# An antibody against the winged helix-turn-helix domain of IprA

An arginine on a short strand sat in the middle of this site, flanked by lysines, a few nonpolar side chains and a pair of glycines at the end of a helix. The target was the IprA winged helix-turn-helix domain-containing protein from Limnobaculum zhutongyuii, and the binder was an antibody Fv.

Target sequence: MDVIAVLSYYHAVFLWRDSYAHTKSSYLVVRHLLLQLNLLPKEKRYSINIAEFIQERTNLSRSYIMKVLSDLKTGGYITLRKGRLIELNHLPAKY

Starting antibody: VH: QVQLVQSGAELKKPGSSVKVSCKASGYTFTDDAINWVKQAPGQGLEWIGRIAPRGGNTHYNQDFKDKATLTVDKSTNTAYMELSSLRSEDTAVYYCAREYDDRLADWGQGTLVTVSS VL: DIQMTQSPSTLSASVGDRVTITCKASENIDDYLSWYQQKPGKAPKLLIYGASNLQTGVPSRFSGSGSGTDFTLTISSLQPDDFATYYCGQIFIPLTTFGQGTKVEVK

All structures and effects described here were computed from models of the interface, and none was measured. H: and L: mark the antibody's heavy and light chains, each numbered sequentially, while residues without a prefix belong to the target. Each round was compared with its parent, the best design up to that point.

## CDR-H2 and the glycine turn

Round 1 combined H:N57H with L:F92S and was predicted to be severely damaging. In the parent, H:Asn57 of CDR-H2 hydrogen-bonded to the Gly75 backbone and lay against Gly76 and Tyr77. L:Phe92 of CDR-L3 nestled among Tyr46, Ile86 and the central arginine, Arg81. The variant could not be placed reliably on the target, and either substitution might have been responsible.

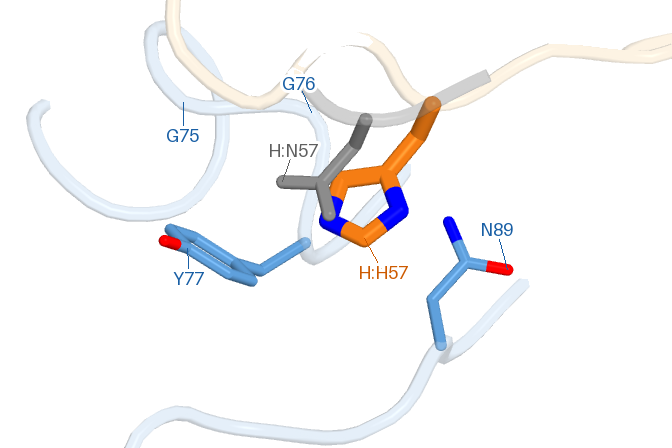
H:N57H near Gly75, Gly76, Tyr77 and Asn89, with the old side chain in gray, the new one in orange and target residues in blue. These views use one predicted model apiece and draw its polar contacts as dashes; the text counts only contacts that most of the models share.

In round 2, H:N57Y alone was predicted to destabilize the complex greatly. Again no dependable binding mode emerged. Glycines leave the backbone accessible to a compact amide, and a bulky ring probably could not reproduce that close fit.

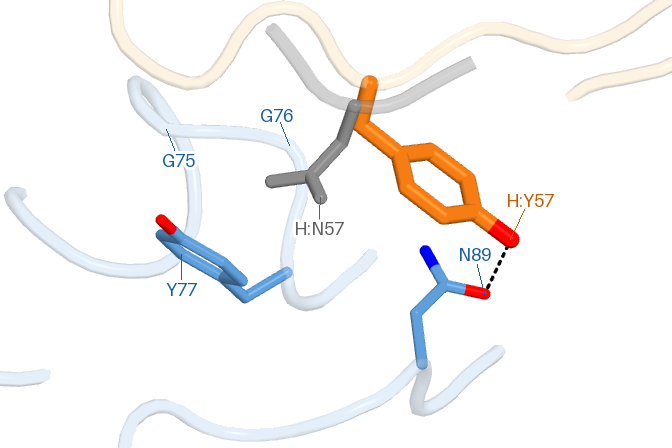
H:N57Y beside Gly75, Gly76, Tyr77 and Asn89.

## The light-chain loops along the strands

L:D31Y, in round 3, was predicted to be damaging. The CDR-L1 aspartate had formed a salt bridge with Lys82, whereas tyrosine only rested against it. Neighboring L:Asp30 picked up a bridge to the lysine, but this apparently did not make up for the lost one.

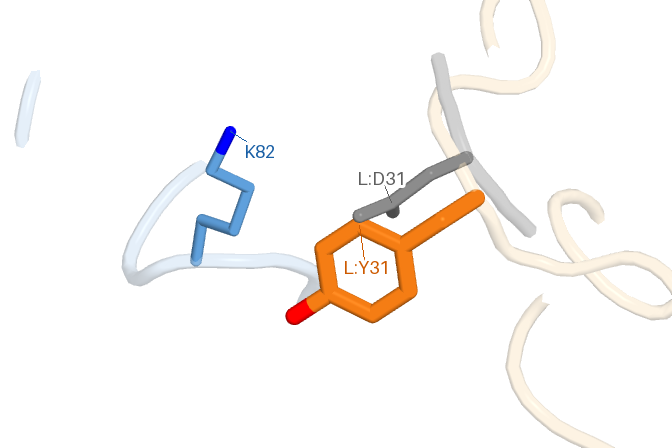
L:D31Y next to Lys82.

Round 4 introduced L:I93T, which was predicted to be advantageous and was carried forward. The CDR-L3 isoleucine had packed against Ile86, while threonine merely grazed Ile86 and Arg81. The contacts did not explain the gain, although a smaller, polar side chain may have suited a partly exposed position.

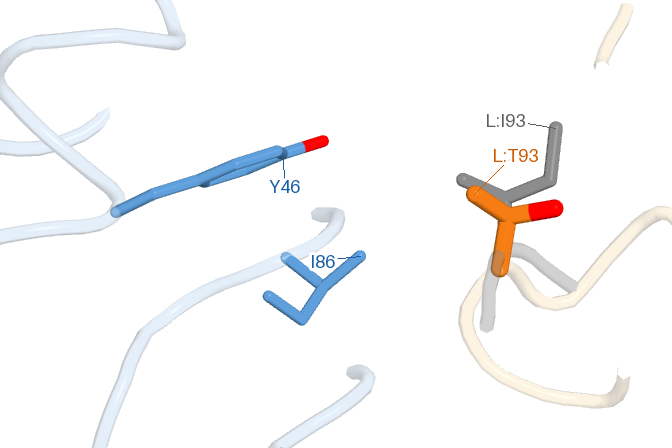
L:I93T with Tyr46 and Ile86.

Round 5 paired H:H59Y with L:F92Q, and the prediction was a large destabilization. The pair removed the CDR-H2 histidine that hydrogen-bonded to Glu87 and the aromatic ring beside Tyr46, Arg81 and Ile86. With no trustworthy model of the resulting complex, the two effects could not be separated.

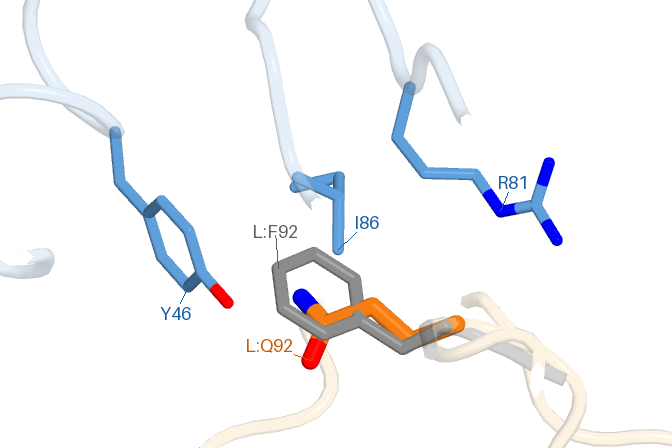
L:F92Q among Tyr46, Arg81 and Ile86.

## The heavy chain around the helix end

H:A52H and H:R54Q, tested together in round 6, were predicted to destabilize the complex. In CDR-H2, H:Ala52 had only skimmed Thr74, Gly75 and Gly76, and the larger histidine pressed against both glycines. Glutamine traded the arginine's packing on Thr74 for packing and a hydrogen bond at the Gly75 backbone. Meanwhile, H:Asn57 lost a hydrogen bond it made to His90 in the parent, so the new contacts may have disturbed the loop's fit.

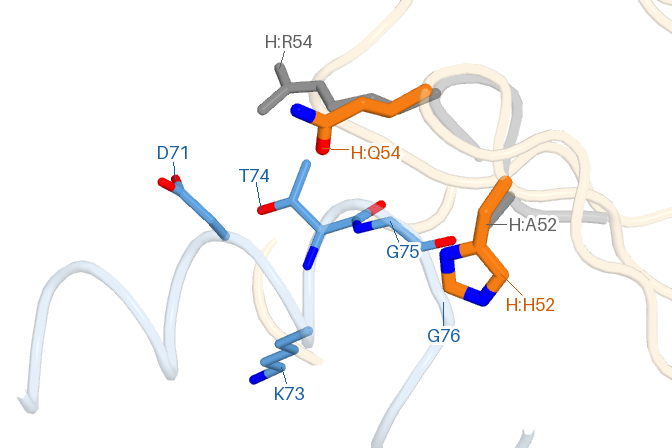
H:A52H and H:R54Q facing Asp71, Lys73, Thr74, Gly75 and Gly76.

Round 7 combined H:R54Q with H:H59M and was predicted to be damaging. Here glutamine made only faint contact with Thr74 and Gly75. Methionine, a poor partner for a carboxylate, lost the histidine's hydrogen bond and just brushed Glu87 and Asn89. Either loss could have mattered.

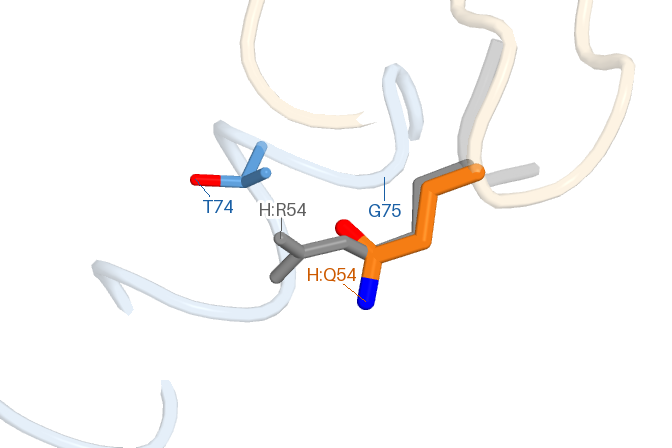
H:R54Q near Thr74 and Gly75.

For round 8, the substitutions were H:N57D and H:D102T, and they were predicted to destabilize the complex. Aspartate stayed against Gly76 and Tyr77 but exchanged hydrogen bonds to Gly75 and His90 for one to Asn89. Unlike asparagine, it has no side-chain donor for a backbone carbonyl. In CDR-H3, H:Asp102 had formed salt bridges with Lys73 and Arg81, and neutral threonine gave up both, hardly reaching Arg81.

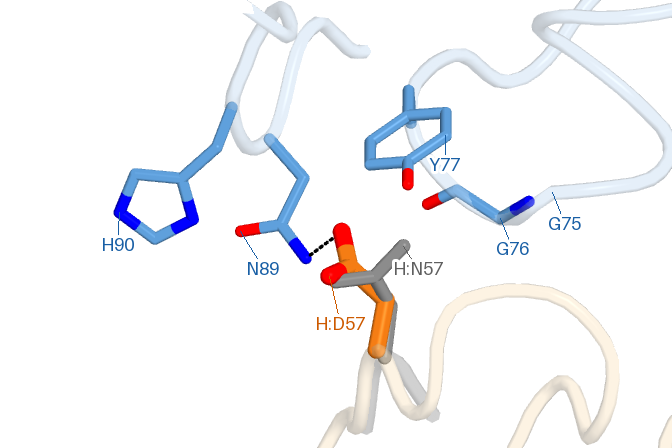
H:N57D with Gly75, Gly76, Tyr77, Asn89 and His90.

Round 9 brought H:A52S and H:D102E, a pair predicted to stabilize the complex, and both entered the parent. Serine skimmed the glycine turn much as alanine had. Glutamate kept both salt bridges and also packed against Arg81. Its extra methylene was a plausible source of the gain, although neither substitution was tested alone.

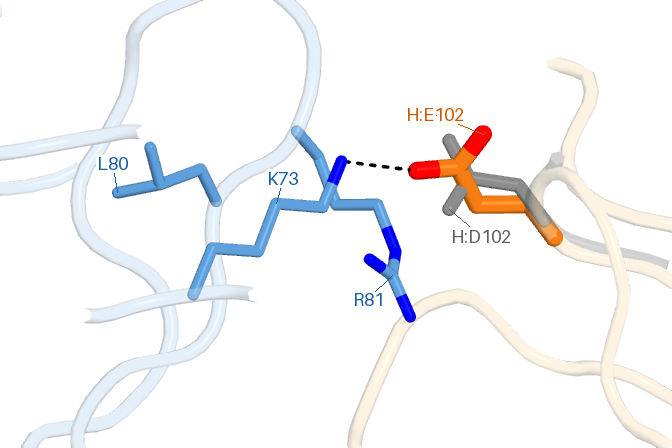
H:D102E alongside Lys73, Leu80 and Arg81.

In round 10, H:S52R with H:N57D was predicted to be highly damaging. The model could not settle on a bound arrangement. Arginine may have crowded a spot where serine had just met the target, and aspartate again removed the amide that bonded to Gly75.

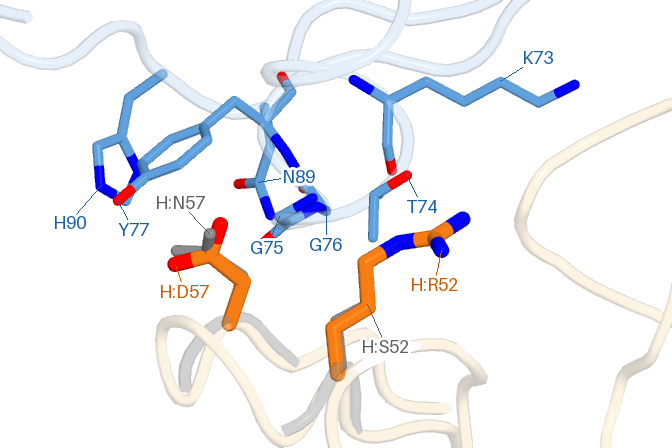
H:N57D and H:S52R, laid onto the parent's pose, near Lys73, Thr74, Gly75, Gly76, Tyr77, Asn89 and His90.

## The rim of the site

H:D31Y and L:I91L, in round 11, were predicted to be damaging. The CDR-H1 tyrosine touched Thr74 as lightly as the aspartate had, and the CDR-L3 leucine preserved the main-chain hydrogen bond to Arg81. H:Arg54 even gained packing on Gly75, so the contacts left the decline unexplained.

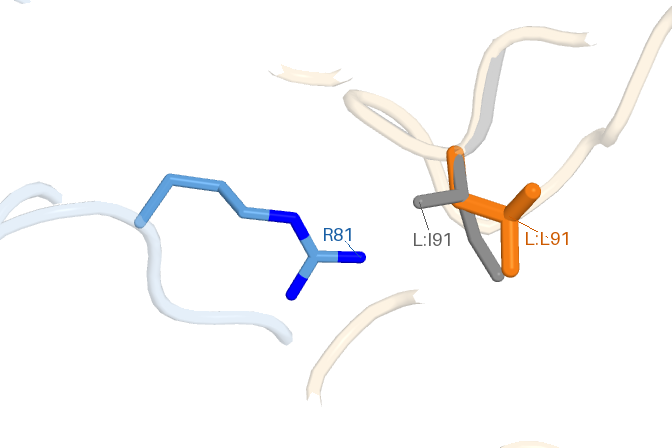
L:I91L beside Arg81.

Round 12 joined H:G56D to L:D30E, which together were predicted to be advantageous and were retained. Neither glycine nor aspartate at H:56 made lasting contact with the target. In CDR-L1, L:Asp30 had only grazed Lys82, whereas glutamate formed a salt bridge with Arg84. Longer reach was the likelier explanation, but an indirect contribution from H:Asp56 remained possible.

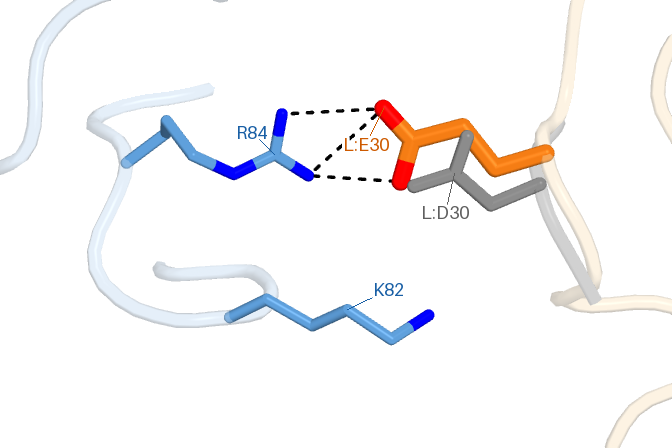
L:D30E with Lys82 and Arg84.

## The aromatic residues around Arg81

Round 13 tested L:F92G alone, and it was predicted to destabilize the complex severely. Glycine lost the ring's packing on Tyr46, Arg81 and Ile86, as well as the main-chain hydrogen bond to Arg81, leaving glancing contacts with Thr79, Arg81 and Ile86. Elsewhere, H:Glu102 lost its packing and salt bridge with Arg81, and L:Glu27 its bridge to Lys42, although H:Arg54 gained one to Asp71. These distant changes suggested that the ring helped position the whole antibody.

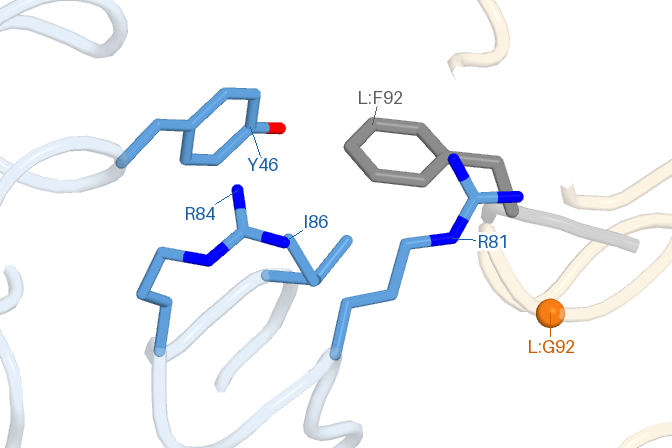
L:F92G amid Tyr46, Arg81, Arg84 and Ile86.

L:F92D, in round 14, was predicted to be very damaging and yielded no reliable complex. Despite the arginines nearby, a small carboxylate apparently could not stand in for a broad nonpolar face, a reading that also fitted the variants with glycine, serine and glutamine here.

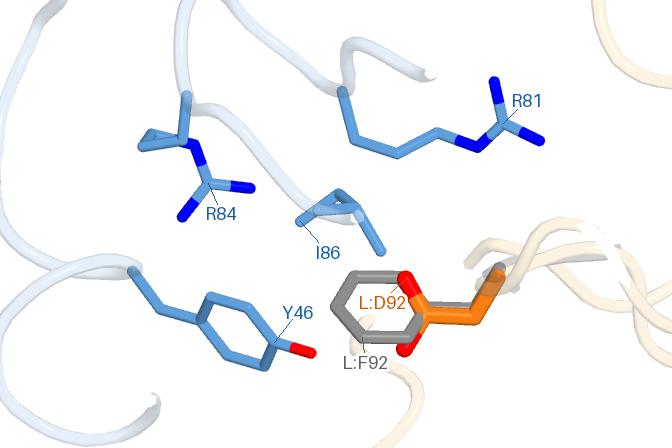
L:F92D, laid onto the parent's pose, with Tyr46, Arg81, Arg84 and Ile86.

Round 15 combined L:E27D and L:Y32T in CDR-L1, with a strongly destabilizing predicted effect. The shorter acid kept the salt bridge to Lys42. L:Tyr32, however, had lain against Arg81 and Lys82 and hydrogen-bonded to the Lys82 backbone, while threonine scarcely reached Arg81. H:Glu102 also lost its bridge to Lys73. The missing ring was the more probable cause, though it was not isolated.

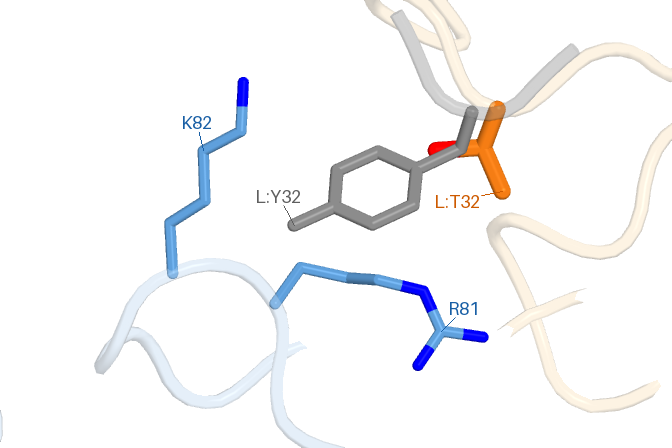
L:Y32T near Arg81 and Lys82.

## The assembled interface

The best design came from round 12 and carried H:A52S, H:G56D, H:D102E, L:D30E and L:I93T. It was predicted to be far better than the start, with a confidently modeled interface.

Its sequence: VH: QVQLVQSGAELKKPGSSVKVSCKASGYTFTDDAINWVKQAPGQGLEWIGRISPRGDNTHYNQDFKDKATLTVDKSTNTAYMELSSLRSEDTAVYYCAREYDERLADWGQGTLVTVSS VL: DIQMTQSPSTLSASVGDRVTITCKASENIEDYLSWYQQKPGKAPKLLIYGASNLQTGVPSRFSGSGSGTDFTLTISSLQPDDFATYYCGQIFTPLTTFGQGTKVEVK

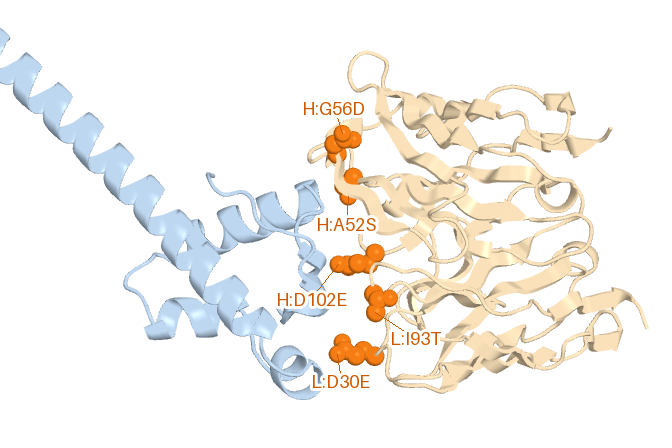
The whole final complex, with the target in pale blue, the antibody in pale orange and side chains that differ from the start as orange spheres.

The predictions favored enclosing Arg81 with aromatic rings at L:92 and L:32, a glutamate at H:102 that also reached Lys73, and main-chain hydrogen bonds from L:91 and L:92. Around this center, they favored acids at L:27, L:31 and L:30, facing Lys42, Lys82 and Arg84, and threonine over isoleucine at L:93. At the glycine turn, the preferred designs had a compact amide at H:57 and a small residue at H:52, with H:Arg54 on Thr74 and H:His59 bonded to Glu87, though support for the last three came only from paired substitutions.

The predictions argued against removing either aromatic ring, adding bulk at the glycine turn, or replacing the acids at L:31 and H:102 with neutral side chains.